The target is a DUF2384 domain-containing protein from Cytophagales.

Target sequence: MVLEARKGVPATTAFEVAEAFQLQANELEAIYELSTKTLRNYSQEKKPLSPASSEKTLKIIALYNLGVEVFGEAAAFLRWLDKPAHGLDGEVPLKLLETTGGIDLVTEELQRIAHGDLS

Starting nanobody, numbered sequentially along the chain: QVQLVQSGGGLVQAGGSLRLSCAASVRIFPPFSMGWYRQAPGKQRELVADISILLFPKYADSGKGRFTISRDNAKNTVYLQMNRLKPEDTAVYYCHAVLGQWGGEEAWGQGTQVTVSS

In silico complex, binder last:
């Protein structure tokens, strides 16, 4: 993961993330701290995201795969993302994805759910 | 040192179906892309289908509407369901995986023969 972030993730991946998570433009822009116009230009030029945005993107991809596995299907995972989560002190998990720390918190909560922290 | 182990393939009558499978030995992070290429005698290896880590499929025109690609990221396994097979689909099918986002690390399976008789 770290080695791939150092190489720079293609900007086109940001739009794939947006489609998978069904992000609105403002949500995508908050995650990447760039306008959708700038991201489109980077994508057309085959330009990499910054190292920080690349690492964030790789973490978000891993989070998506875990979430789909935990909930069994993407639609169920996305519904969970969009609602306040008790295990996250009532925060909406989707909102936490704007920062690397927030992504880590959501990932940890998904791991707790996956490992049967059901008692 | 990623290994791709293919299964499936064989001889089938025109109009029939086959399912190809390919498992990758990657443990830390799933391949960024997995898919299938094919090579008929005297032809260059060509894309059949691939599917991204975010489950977005891409199909070559030759199999579009007849072939379905899917992947299970927990098992690092990709599947190709081939329906309504034609003699023109006869080829060696190769599993392919891209481990890096820019295509810097990739692996190929051993190949499996698919033969479609008329």

All structures and binding outcomes here are computer predictions, not measurements.

In what direction, if any, would F29Y/I53T move predicted binding to the target? Downward. The nanobody's Phe29, in the CDR1 loop, gains a hydroxyl, and its Ile53, in CDR2, becomes smaller and more polar. Neither version settles into a credible position on the target, so no contact explains the drop. The starting design remains the incumbent, the best so far.

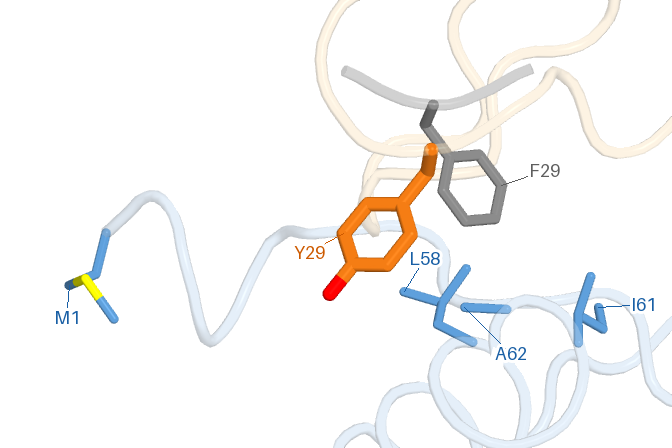
F29Y near the target's Leu58, Ile61 and Ala62, with the old side chain gray, the new one orange and target residues blue. In every panel, a dashed line is a polar contact in that particular model; the description keeps to bonds found in a majority of the models.

Is L54Q, in CDR2, expected to leave the target bound more firmly than the incumbent does? No, less firmly. A hydrophobic side chain gives way to a polar amide, but the placement stays too uncertain to say what either touches.

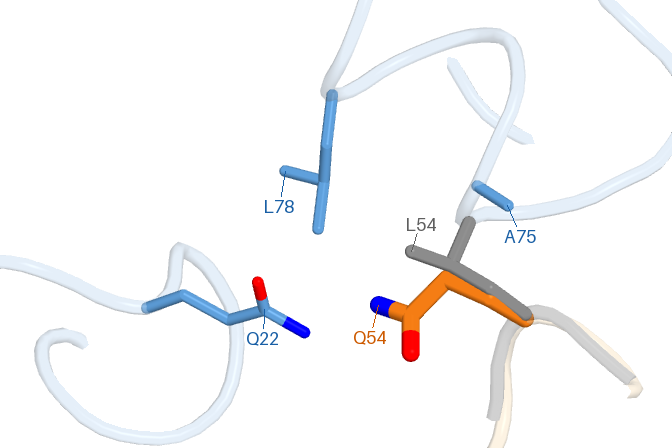
L54Q, overlaid on the new pose, near the target's Gln22, Ala75 and Leu78.

Does the I53L variant hold on to the modelled target more tightly? Seemingly not; its grip loosens. Leucine keeps the size and hydrophobicity of isoleucine and only moves the branch. With no reliable complex, the cause is unclear.

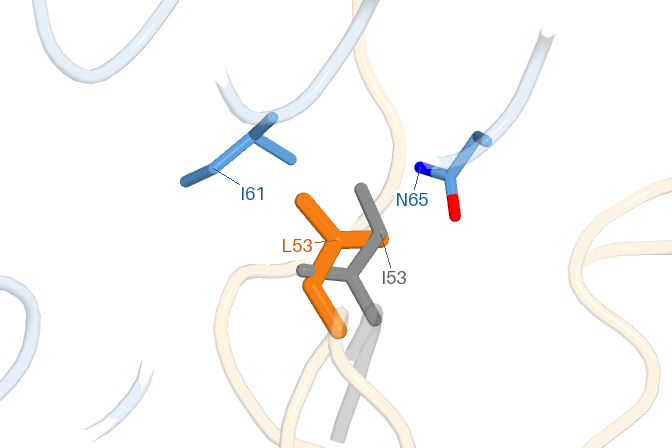
I53L near the target's Ile61 and Asn65.

Which way would F32S/I53V/F56I shift computed binding? Downward. This trial removes an aromatic ring from each of CDR1 and CDR2 and shortens residue 53. Again no convincing arrangement emerges, and the three substitutions cannot be judged separately.

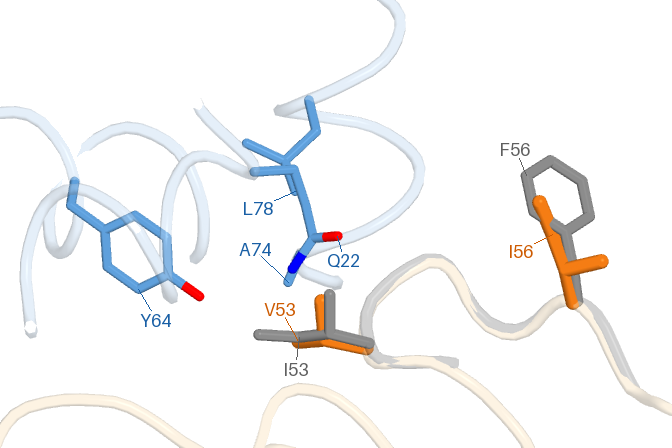
I53V and F56I, overlaid on the new pose, near the target's Gln22, Tyr64, Ala74 and Leu78.

Would F29Y/L54R give firmer predicted binding than the incumbent? No, less firm. Tyr29 returns, now with a long, positively charged side chain in CDR2, and there are still no dependable contacts to interpret. The starting design stays.

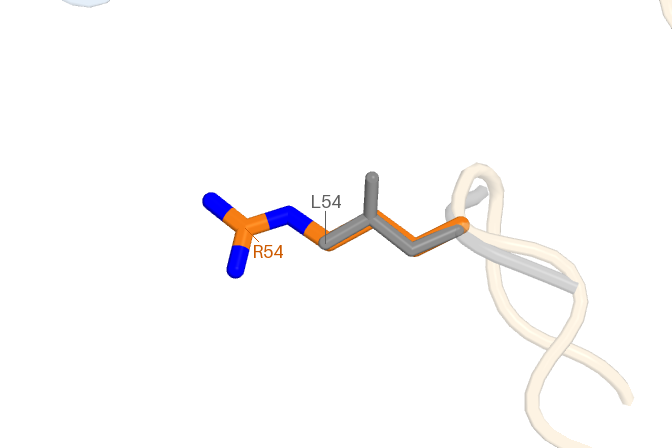
L54R, overlaid on the new pose, with no target residue close enough to draw.

Does the F56N variant, altered in CDR2, grip the target more tightly in the prediction? Seemingly yes, and it becomes the incumbent. The nanobody now takes up a definite position, with Asn56 donating a hydrogen bond to the backbone of the target's Glu16 and resting against Glu19, both in a helix. Nearby, the nanobody's Leu54 lies among the target's Glu16, Val17, Ala20, Ile61 and Tyr64. Perhaps the phenyl ring was too bulky for this fit.

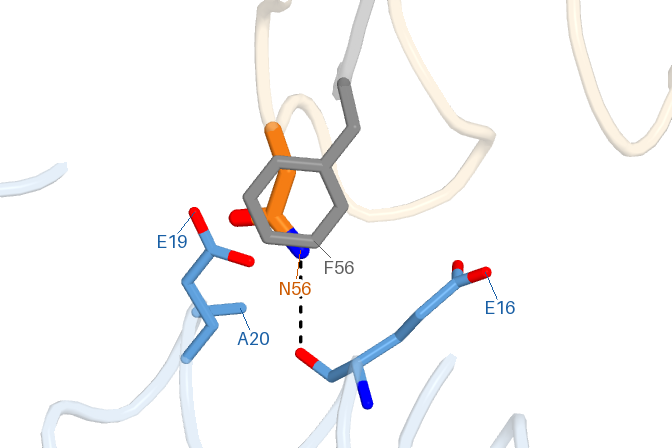
F56N beside the target's Glu16, Glu19 and Ala20.

Where would S52V/L54I, both in CDR2, take predicted binding? Sharply downward. In the incumbent, Ser52 only grazes the target's Glu16, while Leu54 fills a largely hydrophobic patch. The variant has no reliable placement. Both new residues branch close to the backbone, which may distort the loop or its fit, though either could be responsible.

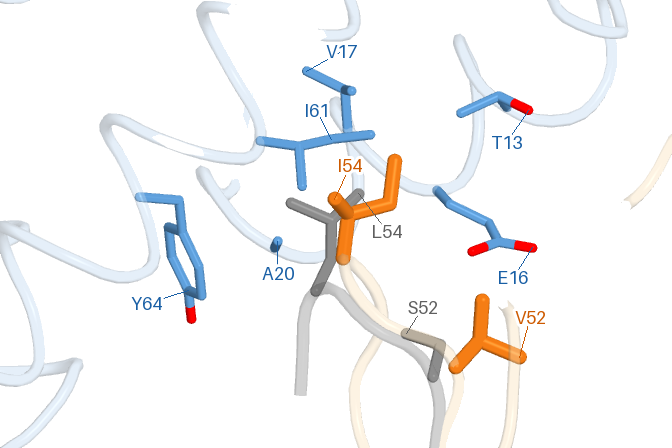
S52V and L54I, laid onto the earlier pose, near the target's Glu16, Val17, Ala20, Ile61 and Tyr64.

Is the target expected to be bound more firmly with Q101Y, in CDR3? No, about as firmly, so the incumbent stays. Gln101 hydrogen-bonds to the target's Glu4 and to the backbones of Glu4 and Gly8, and lies against Pro10. Tyr101 trades all this for packing against Lys7. The nanobody's Asn73 also loses a hydrogen bond to the target's Asn65, and its Trp102 leaves the target's Lys46. These losses cost surprisingly little, which cautions against judging a design by its hydrogen bonds alone.

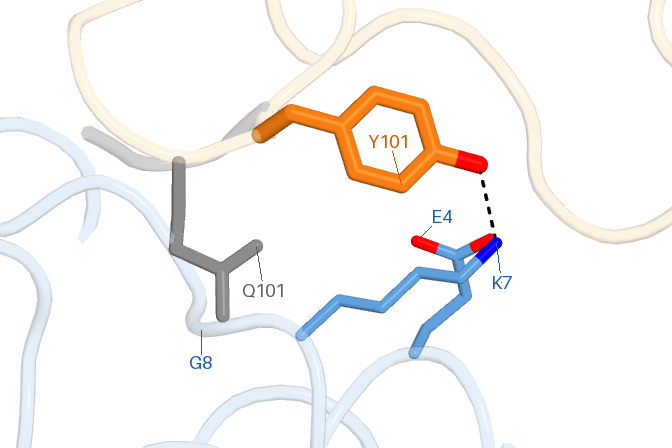
Q101Y, overlaid on the new pose, near the target's Glu4, Lys7 and Gly8.

Does the F32Y/Q101Y/G104E variant hold the modelled target more tightly? Seemingly yes, by a wide margin, and all three substitutions carry forward. Phe32 only brushed the target's Leu58 and Ile61, whereas Tyr32 hydrogen-bonds to its Glu16. Tyr101 replaces the glutamine's polar contacts by spreading over the target's Val9, Pro10, Thr13, Leu58 and Ile61, a mostly nonpolar surface suited to a ring. In CDR3, Gly104 had no lasting contact, and Glu104 sits near the target's similarly charged Glu4.

Since Q101Y alone made little difference, the gain appears to need one or both of its companions. Possibly Tyr32, by turning to Glu16, leaves room for Tyr101.

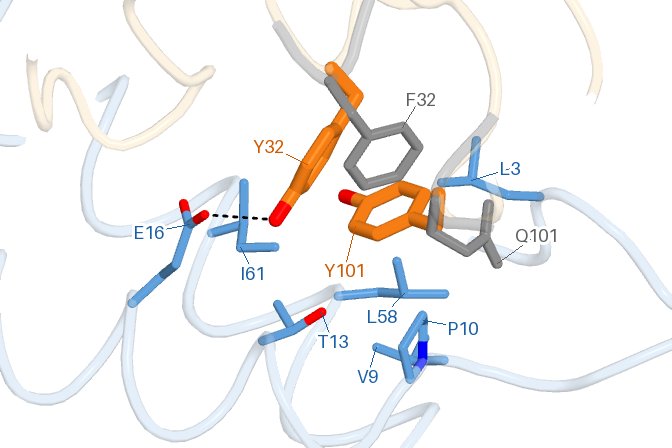
F32Y and Q101Y among the target's Val9, Pro10, Thr13, Glu16, Leu58 and Ile61.

In what direction, if any, would E104K move computed binding? Steeply downward. Lysine might seem the natural cure for repulsion between the nanobody's Glu104 and the target's Glu4, yet the complex loses its defined arrangement. The contacts do not explain this. One guess is that the target's nearby Arg6 and Lys7 make a positive charge unwelcome. Glu104 is kept.

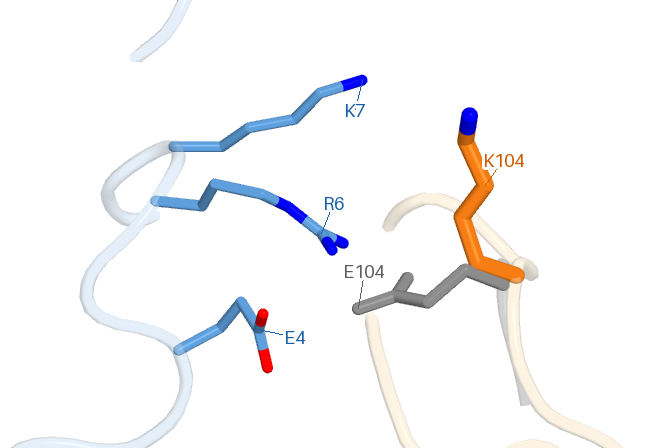
E104K, laid onto the earlier pose, near the target's Glu4, Arg6 and Lys7.

Would F29G/I53L/L54I leave the target more firmly bound in the prediction? No, far less firmly. Phe29 has no persistent contact, but Ile53 leans on the target's Ile61 and Leu54 occupies its patch. The variant cannot be placed with confidence. Swapping the two isomers preserves hydrophobicity, so shape may matter here, although glycine could also loosen CDR1.

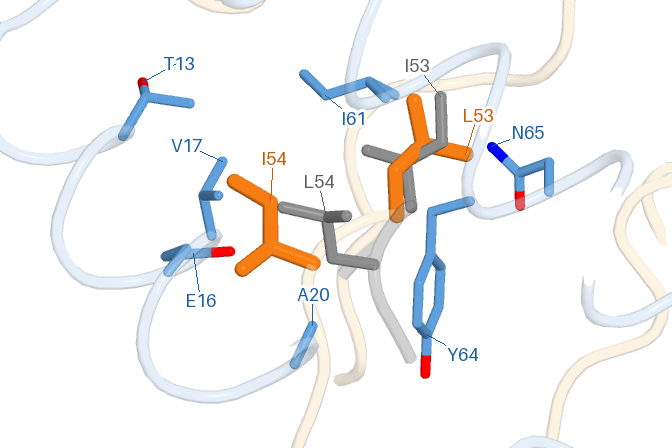
I53L and L54I, laid onto the earlier pose, near the target's Val17, Ala20, Ile61, Tyr64 and Asn65.

Is the F29R/N56L variant predicted to hold on more tightly? Seemingly yes, and it takes over as the incumbent. Where Phe29 made no regular contact, Arg29 just reaches the target's Glu4. Leu56 gives up the asparagine's backbone hydrogen bond and nestles against the target's Glu16, Glu19 and Ala20. A leucine can suit acidic neighbors because glutamates have nonpolar stems. The gain comes even though the nanobody's Ser52 loses a hydrogen bond to Glu16 and its Tyr101 slips off the target's Val9. This trial alone cannot divide the credit.

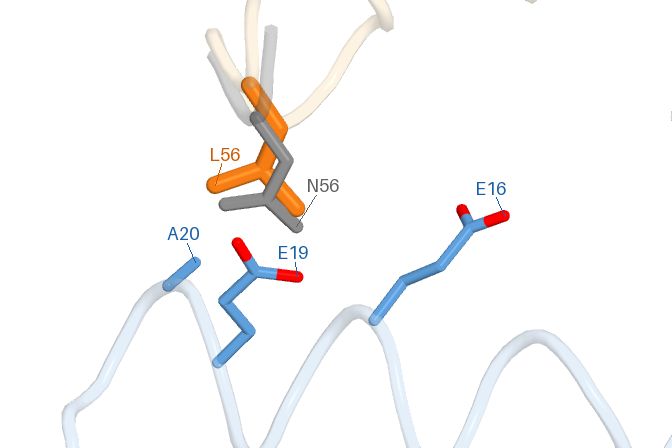
N56L against the target's Glu16, Glu19 and Ala20.

Which way would Y32L/L56F send predicted binding? Far downward, with no trustworthy complex remaining. Leucine at 32 cannot make the tyrosine's hydrogen bond to the target's Glu16, and position 56 regains the ring it had in the poorly placed starting design. Either the lost bond or crowding against the helix could account for it.

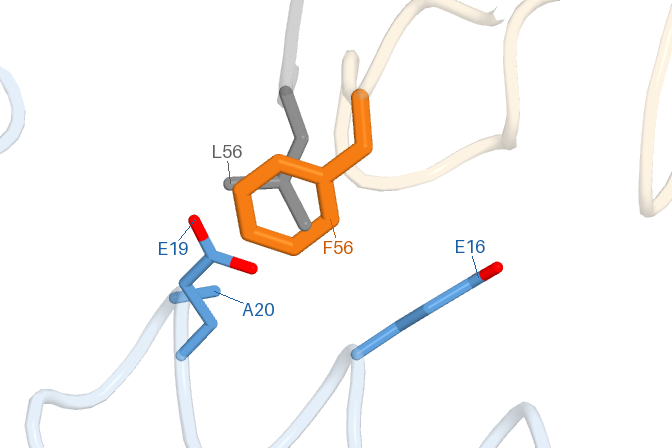
L56F near the target's Glu16, Glu19 and Ala20.

Is Y32W/I53D/L54N expected to bind the target more firmly than the incumbent does? No, much less firmly. Tryptophan removes the hydroxyl that reaches the target's Glu16. Ile53, which touches the target's Ile61 and hydrogen-bonds through its backbone to Asn65, becomes charged, and Leu54 becomes polar. No clear binding position survives, plausibly because burying such groups against nonpolar surface means stripping away their water for little return.

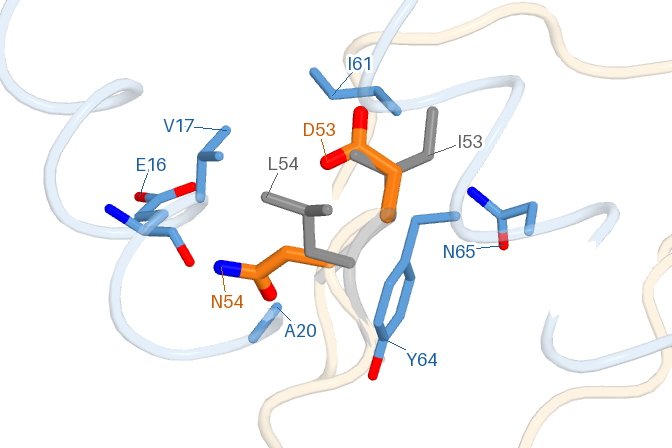
I53D and L54N, laid onto the earlier pose, near the target's Val17, Ala20, Ile61, Tyr64 and Asn65.

Does the I53V/L54R/L55S variant cling more tightly to the modelled target? Seemingly not; its grip loosens greatly. In the incumbent these three CDR2 residues form a hydrophobic run, with Leu55 covering the target's Tyr64 and Val68. Shortening the first, charging the second and making the third small and polar leaves the placement unresolved. Lost packing is a likely cause, though the individual shares are unknown.

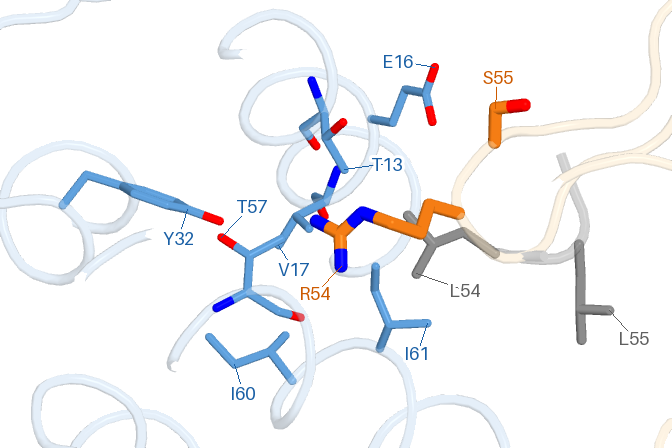
L54R and L55S, laid onto the earlier pose, near the target's Thr13, Glu16, Val17 and Ile61.

How would L56A/Y101S/E104I move computed binding? Strongly downward, and the complex again becomes uncertain. Alanine offers the target's Glu16, Glu19 and Ala20 little surface, and serine cannot span Pro10, Thr13, Leu58 and Ile61 as Tyr101 does. Shrinking both probably outweighs any relief from removing the charge beside the target's Glu4.

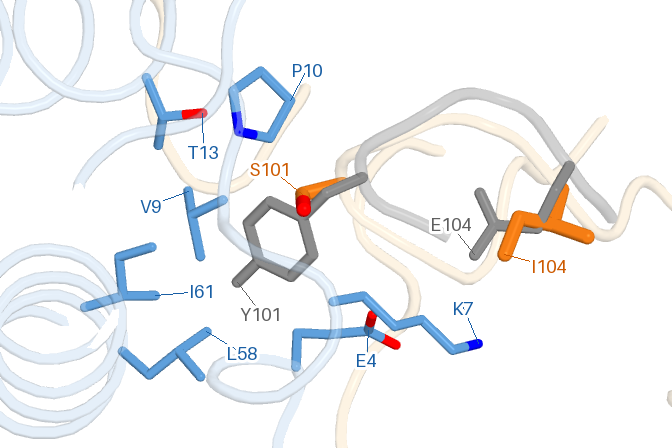
Y101S and E104I, laid onto the earlier pose, near the target's Glu4, Pro10, Thr13, Leu58 and Ile61.

Would L56N leave the target bound more firmly in the prediction? No, far less firmly. The leucine's packing against the target's Glu16, Glu19 and Ala20 goes, and no dependable arrangement replaces it. This single substitution shows that Leu56 matters in the incumbent. Yet Asn56 served well alongside Phe29, so its value seems to depend on the rest of the nanobody, and Arg29 has shown no benefit of its own.

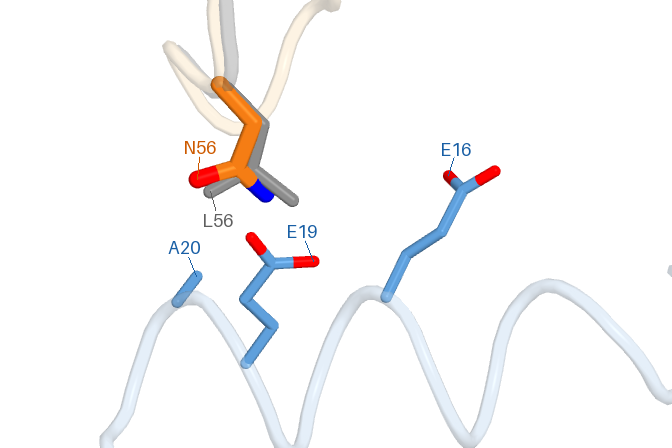
L56N, laid onto the earlier pose, near the target's Glu16, Glu19 and Ala20.

The best design overall carries F29R/F32Y/F56L/Q101Y/G104E. It is predicted to bind far better than the starting nanobody, with moderate confidence in its interface.

Final sequence: QVQLVQSGGGLVQAGGSLRLSCAASVRIRPPYSMGWYRQAPGKQRELVADISILLLPKYADSGKGRFTISRDNAKNTVYLQMNRLKPEDTAVYYCHAVLGYWGEEEAWGQGTQVTVSS

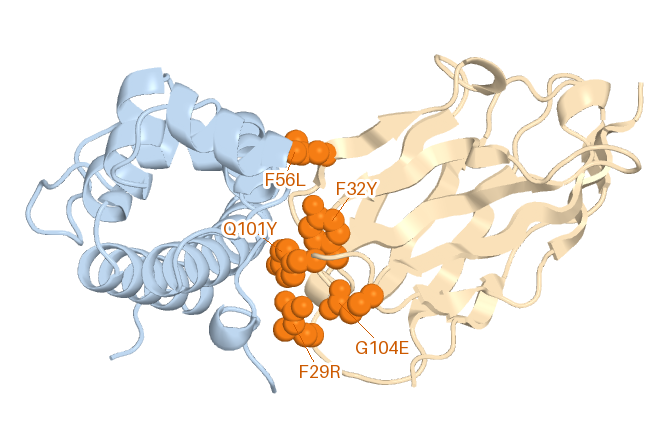
The whole final complex, with the target pale blue, the nanobody pale orange and side chains that differ from the start as orange spheres.

For this target, the predictions favor a hydrophobic CDR2 laid across helical surface. The nanobody's Ile53 meets the target's Ile61, Leu54 sits among Glu16, Val17, Ala20, Ile61 and Tyr64, Leu55 covers Tyr64 and Val68, and Leu56 lies along Glu16, Glu19 and Ala20. They also favor aromatics in CDR3, with Tyr101 over the target's Pro10, Thr13, Leu58 and Ile61. Trp102, never varied, packs against the target's Pro10, Lys46 and Pro48 and hydrogen-bonds to the Gly8 backbone. Further hydrogen bonds run from the nanobody's Tyr32 to the target's Glu16, and from the Ile53 backbone and framework Asn73 to the target's Asn65.

The predictions argue against lysine at 104 and, in the final setting, asparagine at 56. More tentatively, since most evidence comes from combined substitutions or uncertain complexes, they disfavor polar, charged or reshaped side chains at 53 to 55, a ring or a very small residue at 56, and the loss of either tyrosine at 32 or 101.